# Fitting a minibinder to a sulfur relay protein

The target is a TusE/DsrC/DsvC family sulfur relay protein from Desulforegula conservatrix.

Target sequence: MATNVDFQGKTFVVDEDGFLEDFNTYTAEWVDYCKKEEGIETLSDEHWQVINVLQDYYKKNGIAPMVRVLSKLTGFKLKHIYELFPSGPGKGACKMAGLPKPTGCV

Starting 79-residue minibinder: MKELLRRLLRMIEEERDLEVEDIVMGLSEREKEELAEEVINAEEGSESDLLFLMRLLAAQGDYPEPFRRFEAVRAARAQ

Predicted complex (target, then binder):
Amino acid sequence: MATNVDFQGKTFVVDEDGFLEDFNTYTAEWVDYCKKEEGIETLSDEHWQVINVLQDYYKKNGIAPMVRVLSKLTGFKLKHIYELFPSGPGKGACKMAGLPKPTGCV
Amino acid sequence: MKELLRRLLRMIEEERDLEVEDIVMGLSEREKEELAEEVINAEEGSESDLLFLMRLLAAQGDYPEPFRRFEAVRAARAQ
């Protein structure tokens, strides 16, 4: 069931788990919202490497990469991905990247 | 479940993170609860490795209660 999130004058339509319904509505404000939810004050270059890889993969393939593919593409170990995104590659990184809820990325 | 925790901690030190995730994902709901309890009360393993395991367990579902207990226990030990 889709719901609305209001943040900094923008309204985002999210699914029941808080993922964007439509990647095309991804904006910088979405990232600002998600980083506050994760408790991240400032995104590092490494955070953006993960986000960019996720978005590029999604644009080409229509789905989020599996965790092992994400790890290979970024060069980051899974433990490090969890250090960057405490909620993990799915609920943390994929959500912040504006991707829909992953079905195979756990 | 102490044996599983020891094995997982060794695997993390060997940088076998994806294998660790596979094992945790394959546990039954009861086994995940038992592992979470062992991580919360662990007297071995680095704090960062234990936090990684708790985050893996929390990512499997809506697991806020064990994670809050983990943070509380670790905060108390830091006293």
């Amino acid at each position: 069931m889709a719901t609305n999130v209001d943040f900094q004058g923008k309204t985002f339509v999210v699914d029941e788990d808080g993922f964007l319904e439509d990647f095309n509505t991804y904006t910088a404000e979405w990232v600002d919202y998600c980083k506050k939810e994760e408790g991240i004050e400032t995104l590092s270059d490494e955070h953006w490497q993960v986000i960019n890889v996720l978005q590029d993969y999604y644009k080409k393939n229509g789905i989020a990469p599996m965790v092992r593919v994400l790890s290979k593409l970024t060069g980051f170990k899974l433990k490090h991905i969890y250090e960057l995104f405490p909620s993990g590659p799915g609920k943390g990184a994929c959500k912040m990247a504006g991707l829909p809820k992953p079905t195979g990325c756990v | 479940m102490k044996e599983l925790l020891r094995r997982l901690l060794r695997m993390i030190e060997e940088e076998r993170d994806l294998e660790v995730e596979d094992i945790v994902m394959g546990l039954s709901e009861r086994e995940k609860e038992e592992l979470a309890e062992e991580v919360i009360n662990a007297e071995e393993g680095s704090e960062s490795d234990l936090l990684f395991l708790m985050r893996l367990l929390a990512a499997q579902g809506d697991y806020p209660e064990p994670f809050r207990r983990f943070e509380a226990v670790r905060a108390a030990r830091a006293q």

The binder sits on two helices. From helix 2, Asp17, Leu18 and Glu21 gather around the target's Leu78, while Met25 reaches its Val106. From helix 4, Ser48 and Asp49 engage the target's Lys79, and Phe52, Arg55, Leu56 and Ala59 surround its Tyr82. Every structure and outcome here is computed, not measured.

## Around the target's Lys77, Leu78 and Lys79

Problem: Is D17E+L56I worth making in the binder?

Solution: Not for binding; little change is expected. Glu17 keeps Asp17's hydrogen bonds to the backbone of the target's Leu78 and Lys79, and Ile56 meets its Tyr82 as leucine did. Contacts gained and lost elsewhere may cancel. The starting design stays.

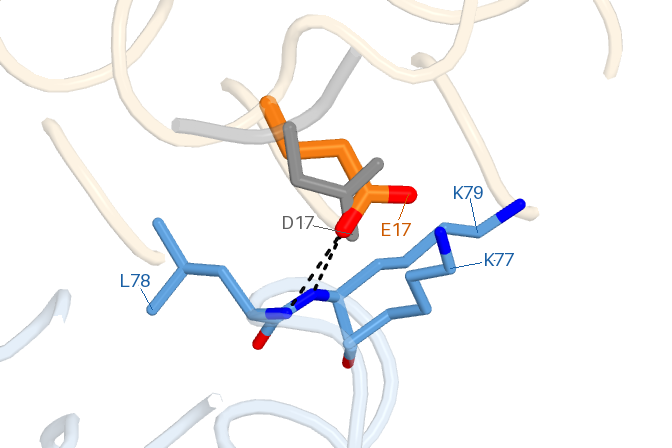
D17E beside Lys77, Leu78 and Lys79, with the old side chain gray, the new one orange and target residues blue. Each close-up shows one of several predicted models, with close polar atoms joined by dashes; a bond that most other predictions lack is treated as absent in the text.

Problem: Does D17Y+A36M reduce predicted binding?

Solution: No, it increases it, and this candidate becomes the best design so far. Tyr17 gives up those backbone hydrogen bonds and lies against the target's Lys77, Leu78 and Lys79. An aromatic ring may suit the lysines' hydrocarbon stems. Position 36, in helix 3, makes no lasting target contact, but the two changes are not tested separately.

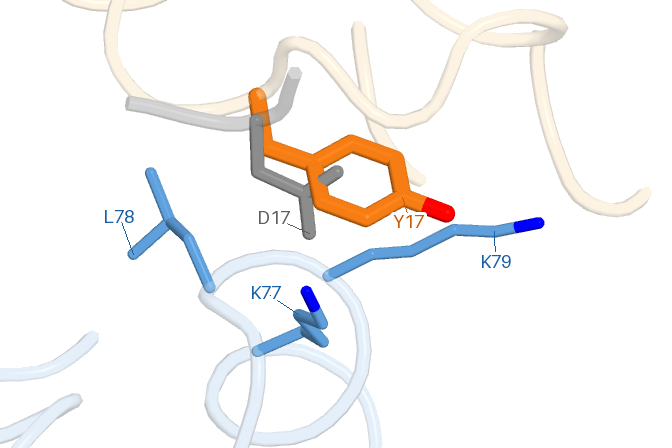
D17Y beside the target's Lys77, Leu78 and Lys79.

Problem: How does predicted affinity change with Y17E+F52V?

Solution: It falls sharply, with no reliable placement of the binder, so both changes are dropped. Phe52 spans the target's Leu78, Lys79 and Tyr82, probably too far for valine. Glu17 was tolerated earlier, which casts suspicion on F52V, though Tyr17's ring is lost too.

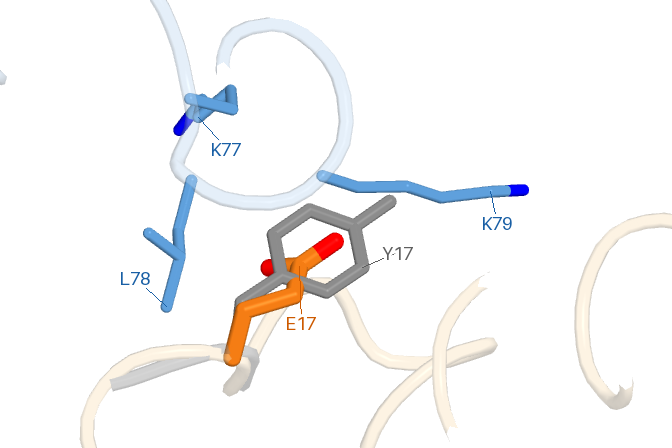
Y17E laid onto the earlier pose, near the target's Lys77, Leu78 and Lys79.

## The Tyr82 face and its flanks

Problem: Is E15M+L56D worth a try?

Solution: Probably not; binding is predicted to fall steeply, and no convincing complex forms. The binder's loop residue Glu15 only grazes the target's Lys77, whereas Leu56 rests on its Tyr82. Putting a charge into that nonpolar contact is a plausible cost. Neither change stays.

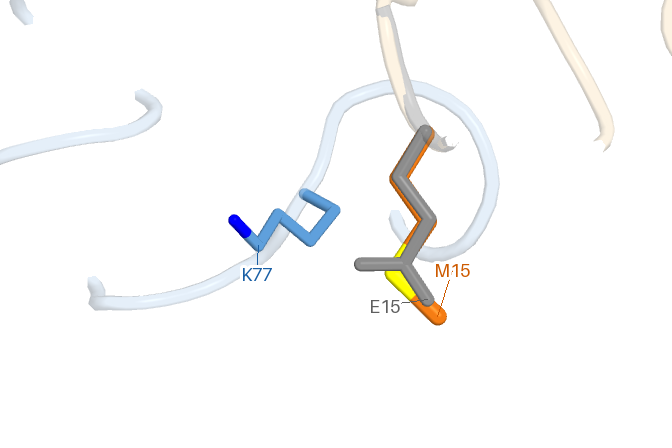
E15M laid onto the earlier pose, near the target's Lys77.

Problem: Does R55Y+D62G weaken predicted binding?

Solution: Yes, greatly; the pose becomes uncertain and the candidate is discarded. Arg55 lies along the target's Tyr82 and Pro86 and hydrogen bonds to Tyr82's backbone, a reach that rigid tyrosine may not match. Asp62 hardly meets the target's Lys91, but glycine could loosen the binder's loop.

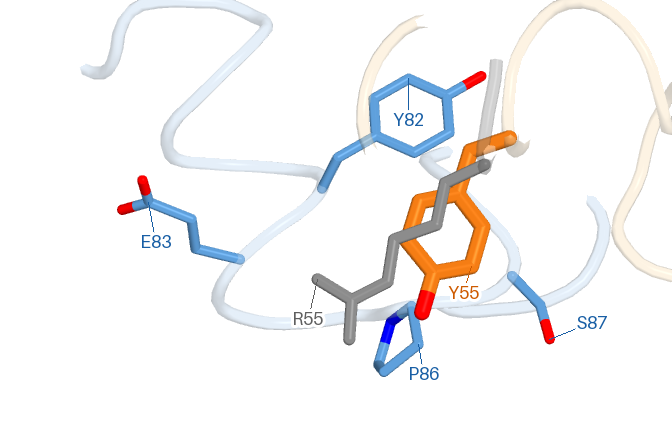
R55Y laid onto the earlier pose, near the target's Tyr82, Glu83, Pro86 and Ser87.

Problem: What happens to predicted affinity with E21D+M25R?

Solution: It rises, and both changes carry forward. Asp21 still touches the target's Leu78. Arg25 keeps methionine's contact with the target's Val106 and adds a hydrogen bond to its backbone, plausibly because arginine combines a long stem with a donor tip. Nearby contacts also shift, so the credit belongs to the pair.

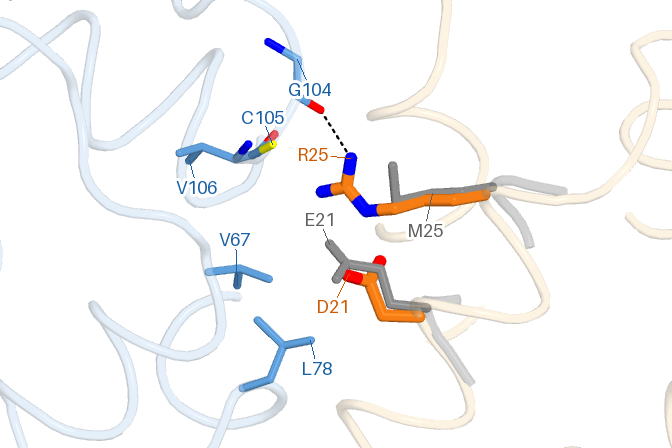
M25R and E21D near the target's Val67, Leu78, Gly104, Cys105 and Val106.

Problem: Would D49S+F52A be worthwhile?

Solution: Probably not; a large loss of binding is predicted, with no dependable pose. Serine cannot replace Asp49's salt bridge to the target's Lys79, and alanine lacks the ring that covers Leu78, Lys79 and Tyr82. Either loss could be responsible, and both changes are dropped.

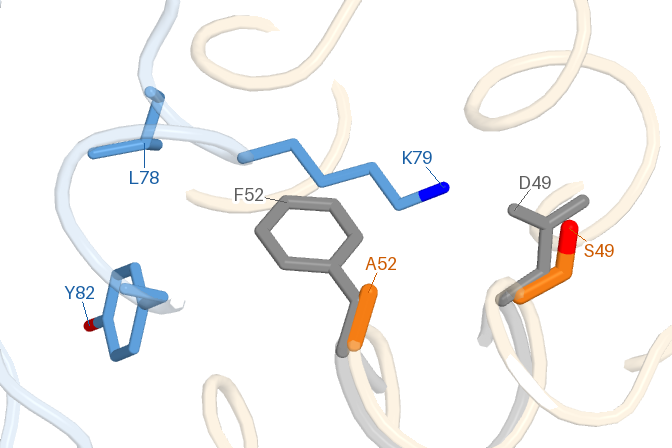
F52A and D49S laid onto the earlier pose, near the target's Leu78, Lys79 and Tyr82.

## Behind and beside helix 4

Problem: Does F67K reduce predicted binding?

Solution: No, it increases it, and Lys67 joins the best design so far. Neither side chain at this helix 5 position holds a target contact. A backbone hydrogen bond to the target's Lys91 passes from Gly61 to Ala59, but the contacts do not really explain the gain.

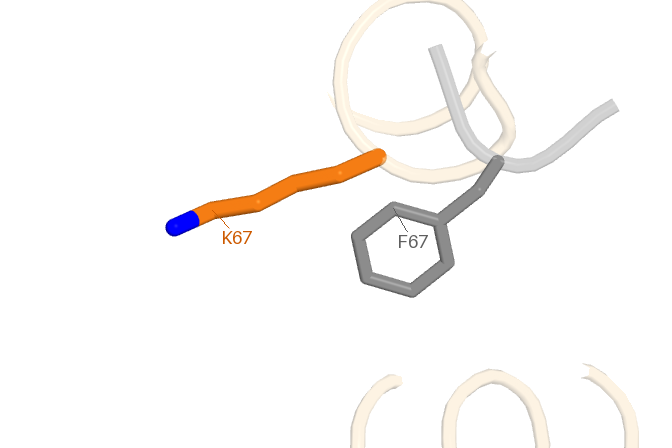
F67K, with the old binder laid onto the new pose and no target residue close enough to draw.

Problem: How does A42S+L56V affect predicted affinity?

Solution: It falls, so neither change is kept. Val56 still meets the target's Tyr82, though it is shorter than leucine, and the binder's loop position 42 stays off the interface. The contacts show no clear cause.

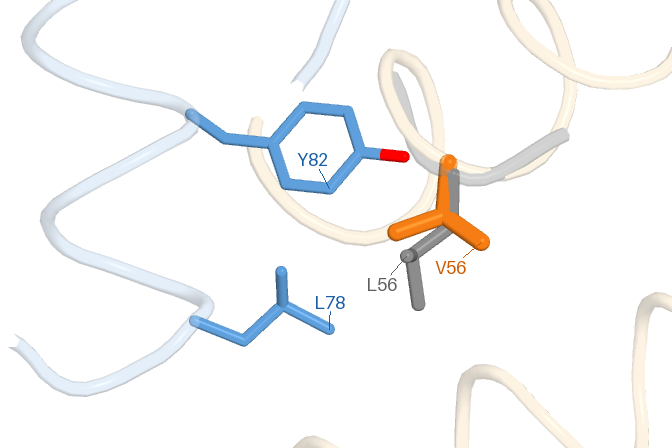
L56V beside the target's Leu78 and Tyr82.

Problem: Is L56V+E71D worth making?

Solution: Not for binding; about the same affinity is expected, and the best design so far stands. Val56 again touches the target's Tyr82, position 71 in helix 5 makes no lasting contact, and Gly61 regains its backbone bond to the target's Lys91. Valine looks tolerable, hinting that A42S contributed to the previous loss.

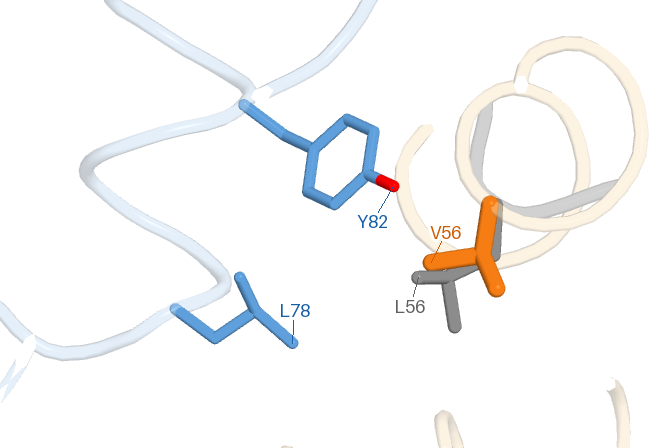
L56V next to the target's Leu78 and Tyr82.

## From the target's Val67 across to Lys91

Problem: Does L18S+G61E lower predicted binding?

Solution: Yes, severely, and with no trustworthy pose the candidate is set aside. Leu18 nestles against the target's Val67, Arg68 and Leu78, a patch that small, polar serine would probably leave uncovered. Gly61 only brushes the target's Lys91, but replacing it could strain the binder's loop.

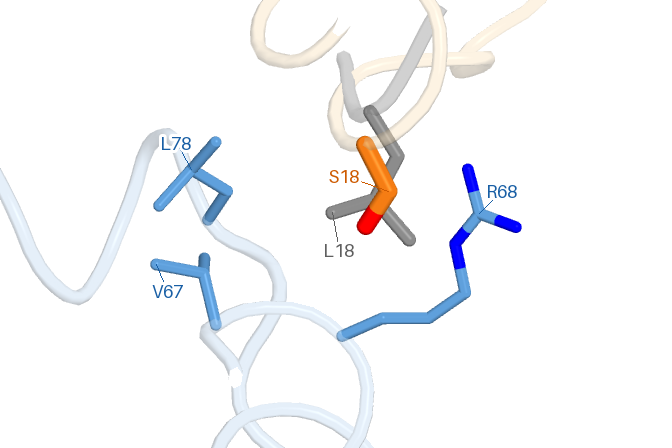
L18S near the target's Val67, Arg68 and Leu78.

Problem: What does A42S+Q60R do to predicted affinity?

Solution: It falls sharply, and both changes are dropped. Gln60, in helix 4, has no steady target contact, while Arg60 hydrogen bonds to the backbone of the target's Pro86 and Ser87. However, the binder shifts: Tyr17 and Leu18 meet the target's Tyr82 but leave its Lys77 and Arg68, and Asp21 leaves its Leu78. The new bonds may come at the expense of the overall fit.

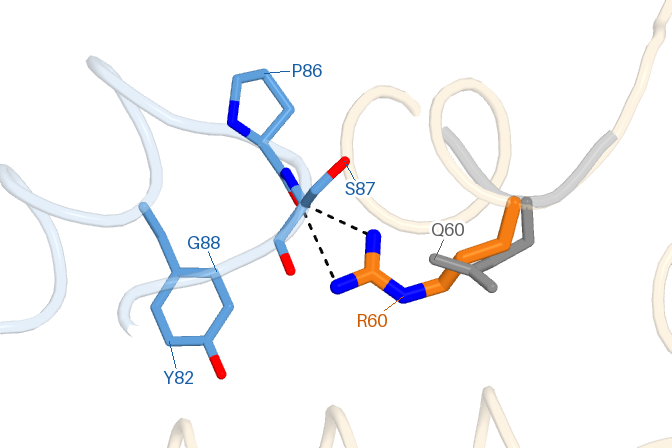
Q60R near the target's Tyr82, Pro86, Ser87 and Gly88, with the old binder laid onto the new pose.

Problem: Is Q60R worthwhile on its own?

Solution: Probably not; binding is predicted to drop steeply, now without a reliable pose, and Gln60 stays. Arginine is therefore enough for a large loss without A42S. Its bulk, or its charge near a lysine-rich surface, may be the reason.

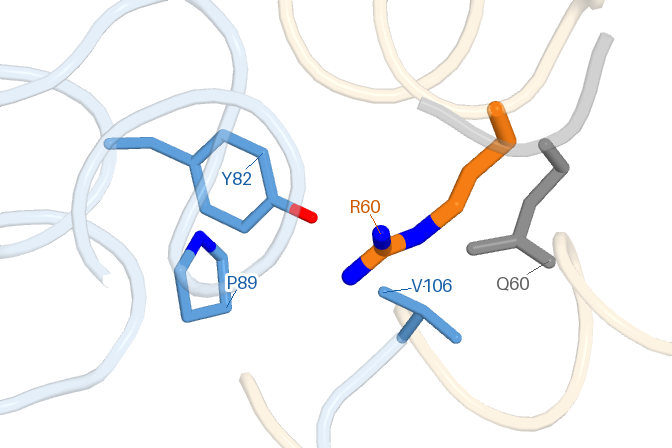
Q60R laid onto the earlier pose, near the target's Tyr82, Pro89 and Val106.

Problem: Does L18Y+G61S reduce predicted binding?

Solution: Yes, it does, and neither change is kept. Tyr18 retains leucine's contacts with the target's Val67, Arg68 and Leu78 and adds a hydrogen bond to its Ser71. Meanwhile Ser61 sits clear of the target, and Ala58 loses its backbone bond to the target's Lys91. A disturbed loop or a crowded ring may outweigh the added bond.

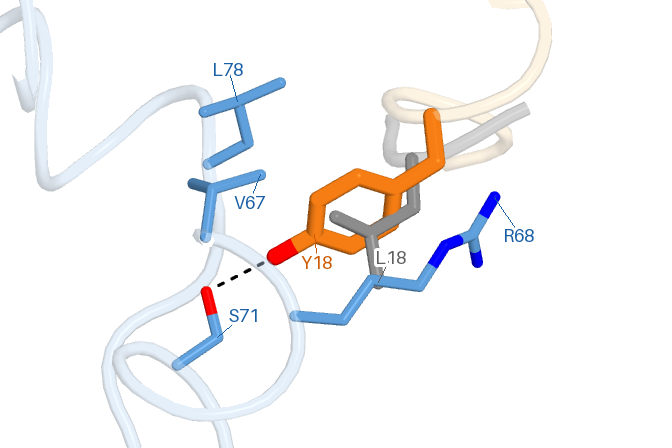
L18Y among the target's Val67, Arg68, Ser71 and Leu78.

Problem: How does predicted affinity respond to A59G+Q60N?

Solution: It falls a long way, so the candidate is dropped. Gly59 loses alanine's contact with the target's Tyr82 and its backbone bond to Lys91, and Ala58's bond goes too. Asn60 picks up Lys91, apparently without compensating. Glycine may also fray the end of helix 4.

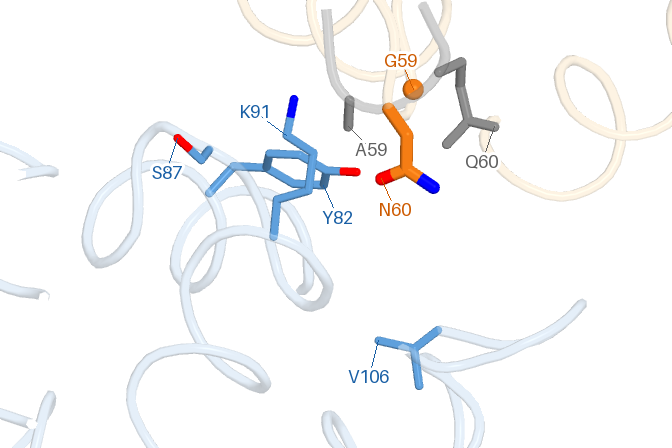
A59G and Q60N near the target's Tyr82, Ser87, Lys91 and Val106.

Problem: Is Y17R+L18I worth a try?

Solution: Probably not; predicted binding falls heavily, no convincing pose emerges, and neither change stays. Arg17 would put a positive charge where tyrosine lies between the target's Lys77 and Lys79. Isoleucine, branched closer to the backbone, may fit its Val67, Arg68 and Leu78 less well than leucine.

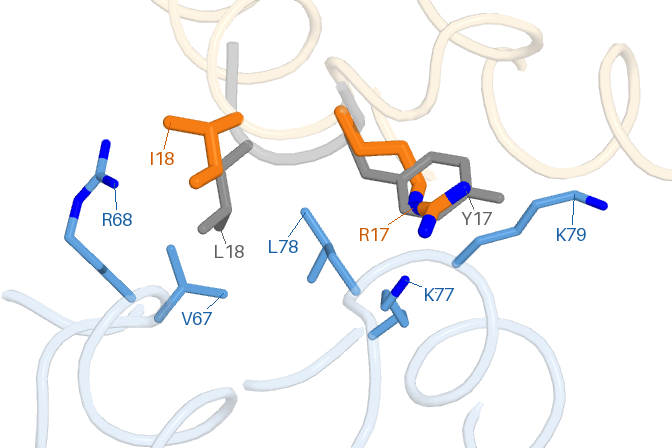
L18I and Y17R laid onto the earlier pose, near the target's Val67, Arg68, Lys77, Leu78 and Lys79.

## The whole interface

The best design overall carries D17Y+E21D+M25R+A36M+F67K. It is predicted to bind far better than the start, through a confidently modelled interface.

Final sequence: MKELLRRLLRMIEEERYLEVDDIVRGLSEREKEELMEEVINAEEGSESDLLFLMRLLAAQGDYPEPKRRFEAVRAARAQ

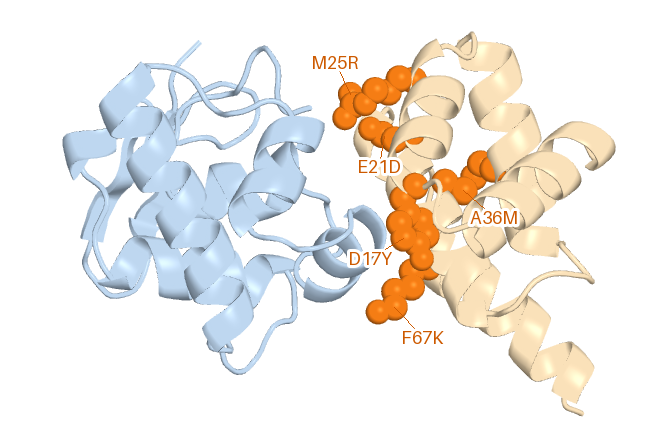
The final complex, with the target pale blue, the binder pale orange and side chains that differ from the start as orange spheres.

The predictions favor nonpolar cover for the target's Leu78 and Tyr82, supplied by the binder's Leu18, Phe52 and Ala59 and a nonpolar residue at 56, where isoleucine and valine can be tolerated. Around that core, they favor Tyr17 against the target's Lys77 and Lys79, Arg55 along its Tyr82 and Pro86, and Arg25, introduced with Asp21, bonding to the backbone of its Cys105 and Val106.

The target's positive charges have acidic partners in the final model: Glu15 for Lys77, Asp22 for Arg68, and Asp49, helped by Ser48, for Lys79. The backbone of the binder's Ala58 and Ala59 holds the target's Lys91. Away from the interface, lysine is favored over phenylalanine at binder position 67.

The clearest change to avoid is arginine at binder position 60. Paired changes also argue, less directly, against shrinking Phe52, charging position 56, putting arginine at 17, or replacing Leu18, Arg55, Ala59 or Gly61. An extra hydrogen bond does not guarantee better predicted binding when the surrounding fit changes.